Q: The target is an anti-sigma factor antagonist from Streptosporangiaceae: MPSLQVLTDRHDPYVVITVLGDVDATTIGVLQEQVEIAQRISSHLLFDLAGMTFMDSAGIRVLLDAYHHARANQGTVAVCSPRPSPRKVMELVGLTGYIPVHASLTEALTS

The starting design is a 63-residue minibinder: SEREEYLEAMLALAEYAIRIGKEKGVSNYEVLRKLEEFSKEISPGTPEEEIEKIAERLVKALQ

Computed backbone of the complex, before any changes:
């Protein structure tokens, strides 16, 4: 079965959440746990999705919940580098209307 | 693949539910929050007619 690895790193004012692998119902607990850790460090989260190979409704829920948590705490959520399929999923469900999408980590950090 | 077919069905559910929600004055945020729960009722090959009915129930649950 595909595994998921999620890494967090501080890049003030952001915490960067790097996602490697598949995000679905079987792996979502790993992502959610790391998001909760990141939220205790900063209200500004940046998801680096360059290594995310799949995302379904479980990932959509976590990203949307992170967005609304950030708004409640005067923070922000953005993503960078989604691969074509996850990017299309985000666009079709309208998540990109809530969460900015950057082409690269560098672009996101310098915006 | 079977995973990609499921994703296509989930996207169809989302599209129907967002459209119906807009017509009923239900926010996209609330629709998207329910998407995971109702996506459990679809599978690869679920007929589009059934997906639309699931979307209707999703939106009705939010009213």
């Amino acid at each position: 079965m595909p595994s998921l690895q999620v890494l967090t790193d501080r890049h003030d004012p952001y915490v960067v959440i790097t996602v490697l692998g598949d995000v679905d119902a079987t792996t979502i607990g790993v992502l959610q746990e790391q998001v909760e850790i990141a939220q205790r460090i900063s209200s500004h989260l940046l998801f680096d999705l360059a290594g995310m190979t799949f995302m379904d409704s479980a990932g959509i829920r976590v990203l949307l919940d992170a967005y609304h948590h950030a708004r409640a705490n005067q923070g922000t959520v953005a993503v960078c580098s989604p691969r074509p399929s996850p990017r299309k999923v985000m666009e079709l469900v309208g998540l990109t209307g809530y969460i900015p999408v950057h082409a690269s980590l560098t672009e996101a950090l310098t915006s | 693949s079977e995973r990609e077919e499921y994703l296509e069905a989930m996207l169809a559910l989302a599209e129907y539910a967002i459209r119906i929600g807009k017509e009923k004055g239900v926010s996209n945020y609330e629709v998207l929050r329910k998407l995971e729960e109702f996506s459990k009722e679809i599978s690869p090959g679920t007929p589009e007619e059934e997906i639309e009915k699931i979307a209707e129930r999703l939106v009705k649950a939010l009213q």

How does it sit?

A: The structures and binding changes here all come from computational prediction, not measurement. On the binder's first helix, R3 forms a salt bridge with target D22, while L7, M10, L11 and I18 cover target F54, D56, S57, I60, V89, L92 and V93. On its second, Y29 and L32 rest against target L64, L35 and S39 meet target S57, and E36 pairs with target R61.

Q: Is N28H+E36S a gain-of-affinity change?

A: Yes, predicted affinity improves, making this the running best. Binder N28 only grazes target Y98, whereas histidine lies against G94 and Y98 and hydrogen-bonds to Y98 and the V93 backbone. Binder S36 keeps touching target S57 but gives up A58 and the R61 salt bridge. The histidine's contacts could explain the gain, but the mutations arrive together.

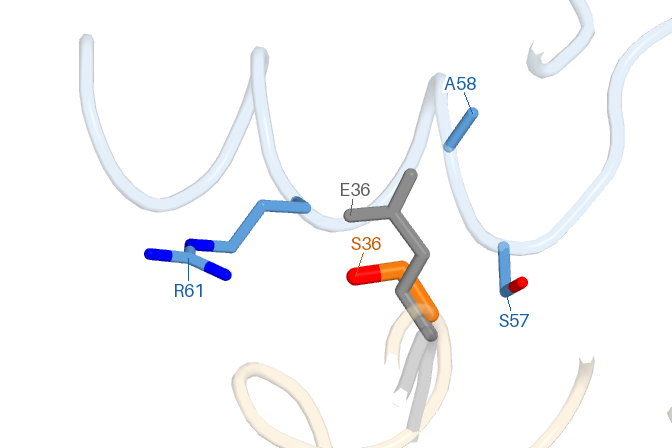
E36S near target S57, A58 and R61, with the old side chain gray, the new one orange and target residues blue. These views use one predicted model apiece and draw its polar contacts as dashes; only those that persist from model to model count as bonds in the text.

Q: Does E2A+H28D leave binding better or worse than the running best?

A: Far worse, as predicted. Binder position 2 has no lasting target contact either way. Aspartate at 28 loses the histidine's hydrogen bonds and hardly reaches target Y98, and binder I18 leaves target V93. Position 28 is the likelier cause.

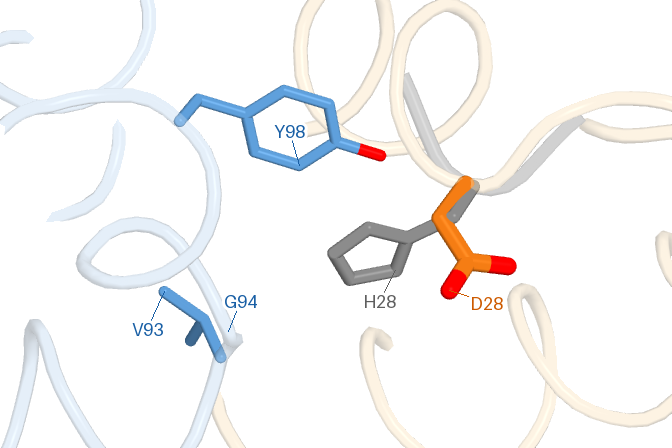
H28D beside target V93, G94 and Y98.

Q: Imagine the running best with only H28M. How would its affinity compare?

A: Predicted affinity is much lower. Methionine still rests on target Y98 but loses G94 and the hydrogen bonds, and binder R33 leaves target L64. This site seems to need histidine's polar ring rather than bulk alone.

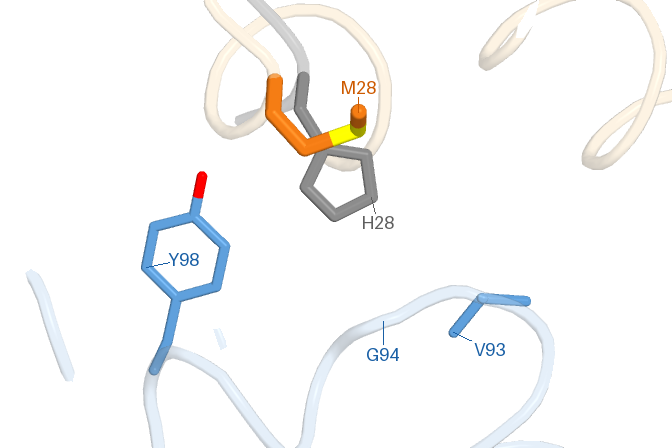
H28M beside target V93, G94 and Y98.

Q: Would L32S+L35Y tighten or loosen the grip?

A: It is expected to loosen it greatly, and no reliable pose emerges. Binder L32 normally covers target L64 and V93, a hydrophobic patch that small, polar serine would probably fill poorly. Tyrosine adds bulk where binder L35 just brushes target S57. Either could be responsible.

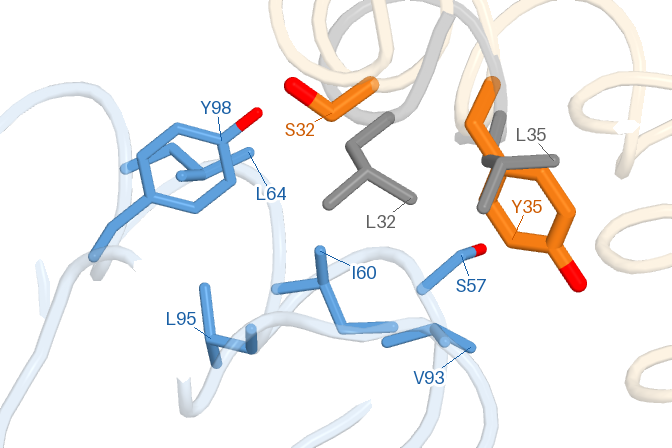
L32S+L35Y laid onto the earlier pose, near target S57, I60, L64 and V93.

Q: Evaluate E8R: better binder, worse binder, or equivalent?

A: A better binder in the prediction, and the new running best. Neither residue at this first-helix position holds a contact with the target, so the contacts don't explain the gain.

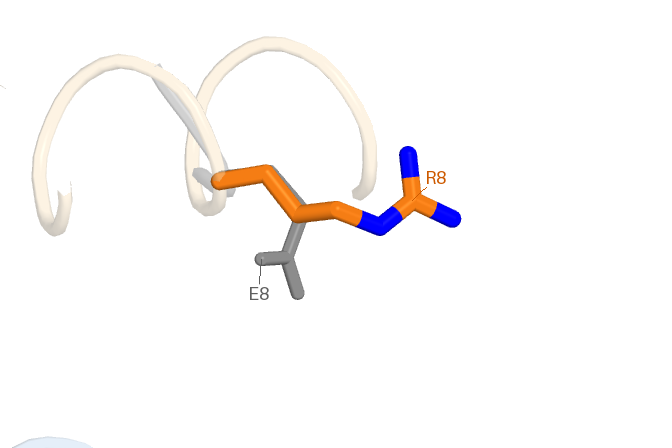
E8R, with no target residue close enough to draw.

Q: What's S36E+E48Q likely to do to binding?

A: Likely nothing, by prediction, so the running best stands. The pose changes, however: binder position 36 trades target S57 for a salt bridge with K88 and contact with L92. Position 48, on the binder's third helix, stays off the interface.

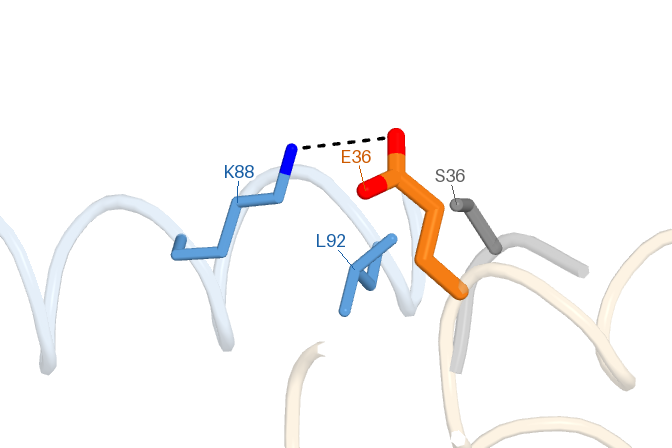
S36E near target K88 and L92, with the old binder laid onto the new pose.

Q: Is S36W+S39Y a gain-of-affinity change?

A: No, it sharply reduces predicted affinity. Binder position 36 shifts from target S57 to R61, and tyrosine at 39 touches S57 without serine's hydrogen bond. Binder Y6 gains a bond to S57, but L7 leaves target F54. The large rings may crowd this spot and shift the binder.

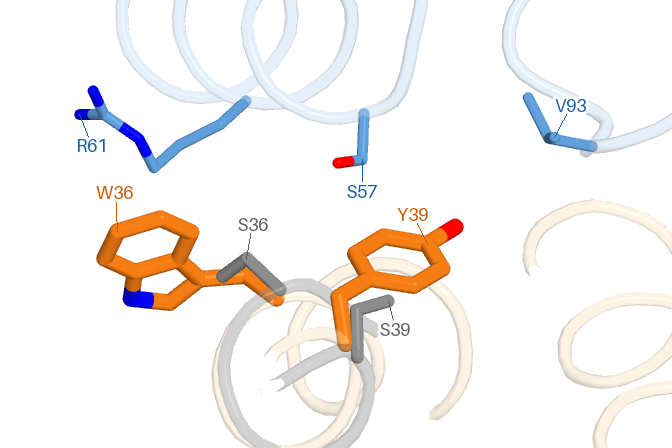
S36W+S39Y near target S57, R61 and V93, with the old binder laid onto the new pose.

Q: Does Y29E leave binding better or worse?

A: Neither; modelled binding looks about equal, and Y29 stays. The binder's tyrosine lies against target L64, H68 and Y98, hydrogen-bonding to H68 and, through a backbone bond, to Y98. Glutamate keeps none of this, but the pose differs, so the tie doesn't show that tyrosine is dispensable in the original arrangement.

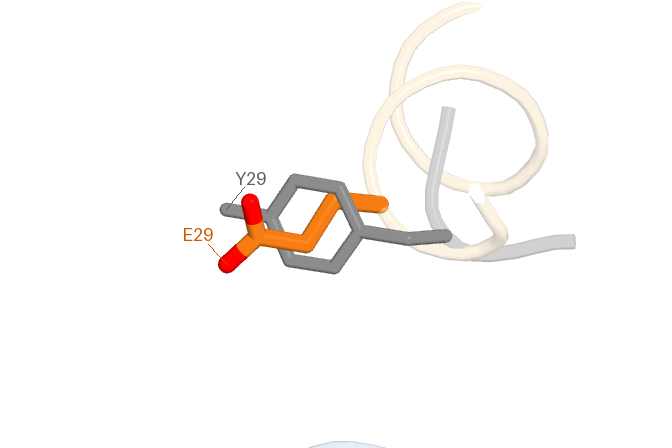
Y29E, with the old binder laid onto the new pose and no target residue close enough to draw.

Q: Suppose the only difference is L7I+M10E. How would affinity compare?

A: Predicted affinity is higher, and this becomes the running best. Binder I7 keeps target F54 and D56 but drops V89. Where binder M10 simply rests on target D56 and S57, glutamate hydrogen-bonds to the S57 side chain and backbone, perhaps outweighing its like charge with D56. Elsewhere, binder L32 picks up target L64 and Y29 loses its bond to H68. The credit can't be divided between the mutations.

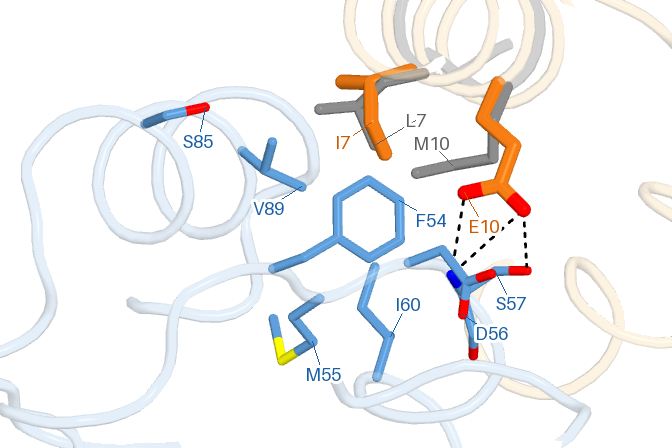
L7I+M10E near target F54, D56, S57 and V89.

Q: Would L11M+L35P tighten or loosen the grip?

A: Loosen it severely, the prediction says, with no dependable pose. Binder L11 fits against target V89 and L92, which flexible methionine might do less well. L35 hardly meets the target, but proline there could disrupt the binder's second helix.

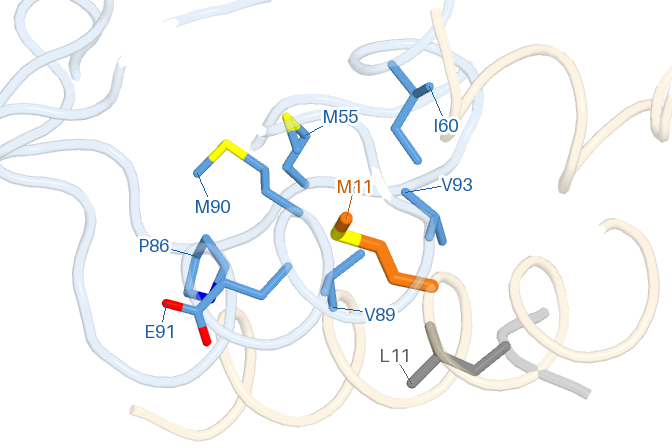
L11M laid onto the earlier pose, near target I60, V89 and V93.

Q: Evaluate R3K+E10K: better, worse, or equivalent?

A: A far worse predicted binder, whose placement is uncertain. Binder R3 forms salt bridges with target D22 and D24 and leans on F54, which lysine may not reproduce. Lysine at 10 might look suited to target D56, but it cannot accept hydrogen bonds from S57 as glutamate can.

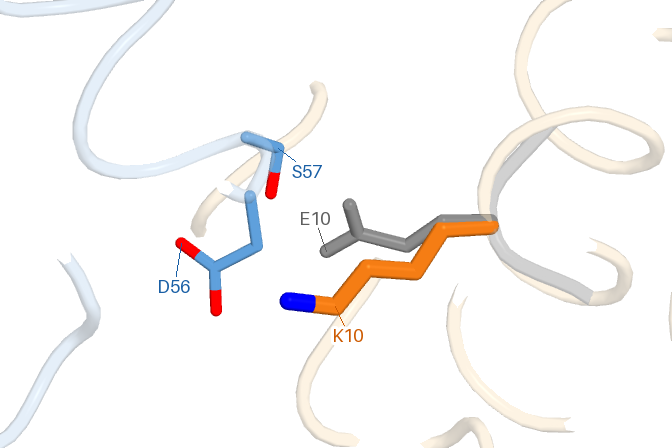
E10K laid onto the earlier pose, beside target D56 and S57.

Q: What's R3W+Y6F likely to do to binding?

A: Likely diminish it greatly, according to the prediction. Tryptophan at binder position 3 keeps target F54 but loses the salt bridges to D22 and D24. Position 6 gives up only a glancing touch on target D56, so the lost charge pairing is the more plausible cause.

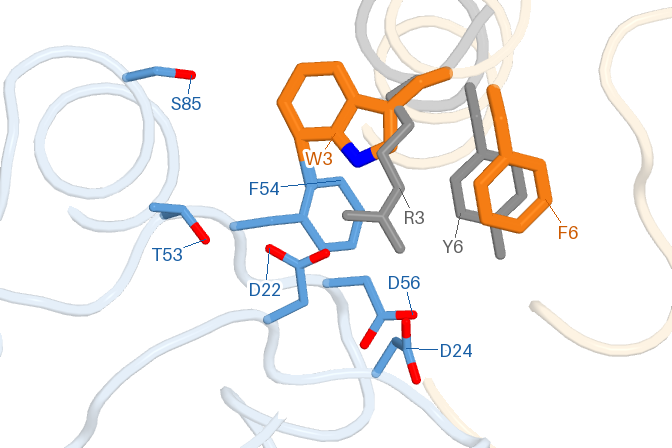
R3W+Y6F near target D22, D24, F54 and D56.

Q: Is H28D+S36N a gain-of-affinity change?

A: No, computed affinity falls steeply. Binder N36 adds hydrogen bonds to target S57 and the A58 backbone and reaches R61. But D28 again forfeits the histidine's bonds, while binder I18 and L32 leave target V93 and L64, respectively. Those losses may mask any benefit from asparagine.

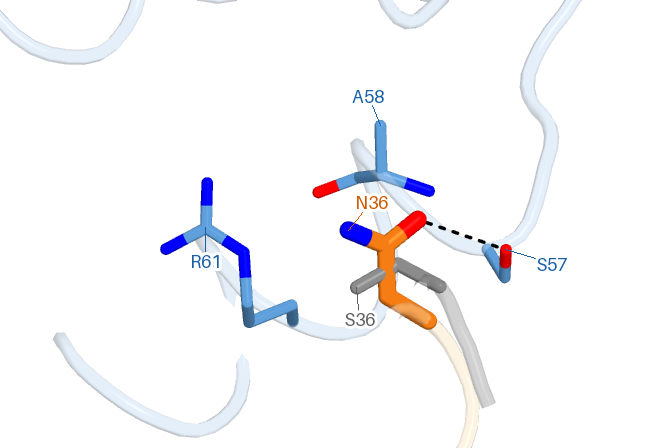
S36N beside target S57, A58 and R61.

Q: Does L32M+S39V leave binding better or worse?

A: Much worse in the prediction, which finds no trustworthy pose. Methionine changes the shape of the binder side chain covering target L64 and V93, and valine lacks the hydroxyl that binder S39 offers target S57. Either might unsettle the fit.

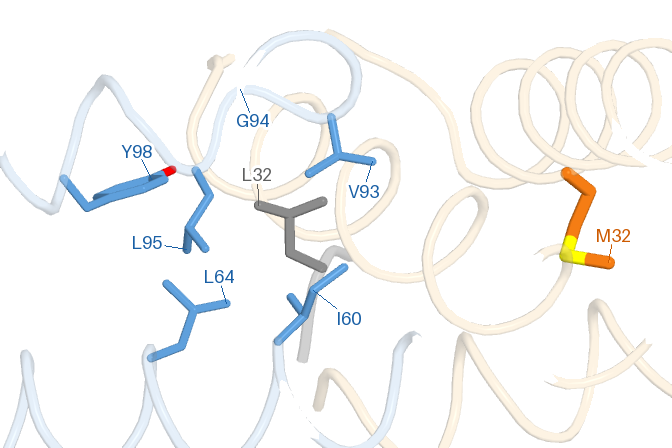
L32M laid onto the earlier pose, near target I60, L64, V93 and Y98.

Q: Imagine only I7T differs. How would affinity compare?

A: Predicted affinity is lower. Binder I7 sits against target F54 and D56, while threonine merely skims F54. A smaller, more polar side chain probably covers that aromatic ring less well.

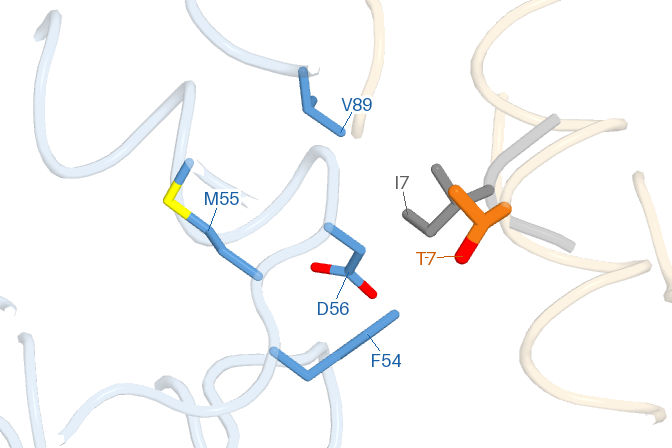
I7T near target F54, D56 and V89.

Q: Would E10Q tighten or loosen the grip?

A: It is predicted to loosen it greatly. Glutamine at binder position 10 keeps the hydrogen bonds to target S57 and removes the like charge near D56, though it no longer nestles against S57. The contacts hardly explain so large a drop, but they suggest that hydrogen bonding alone is not enough.

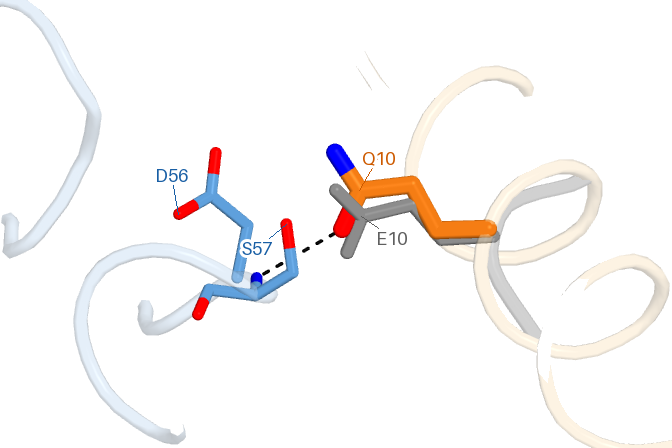
E10Q beside target D56 and S57.

Q: Which design comes out best overall?

A: The one carrying L7I+E8R+M10E+N28H+E36S, which has a confidently modelled interface and is predicted to bind far better than the start: SEREEYIRAELALAEYAIRIGKEKGVSHYEVLRKLSEFSKEISPGTPEEEIEKIAERLVKALQ

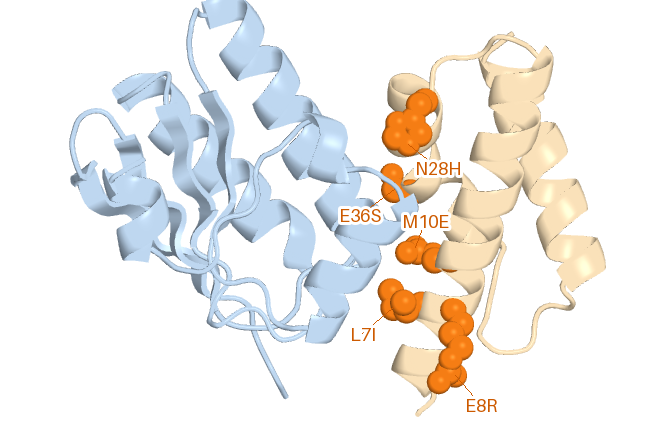
The whole final complex, with the target pale blue, the binder pale orange and side chains that differ from the start as orange spheres.

Q: What does this target want from a binder?

A: The predictions favor polar anchors around a hydrophobic middle. The clearest preferences are binder H28, bonding to target Y98 and the V93 backbone, and E10 against target S57. Isoleucine at 7 is favored over threonine against target F54, and arginine over glutamate at 8, for reasons the contacts don't reveal.

With less certainty, since the evidence comes from paired mutations, they favor binder R3 facing target D22 and D24, L11 on V89 and L92, L32 on L64 and V93, and small serines at 36 and 39 beside S57. Binder I18 and Y29 extend the cover over target V93, L64 and Y98.

They argue against methionine or aspartate at 28, glutamine at 10 and, more tentatively, losing the arginine at 3, large rings at 36 and 39, or proline within the second helix.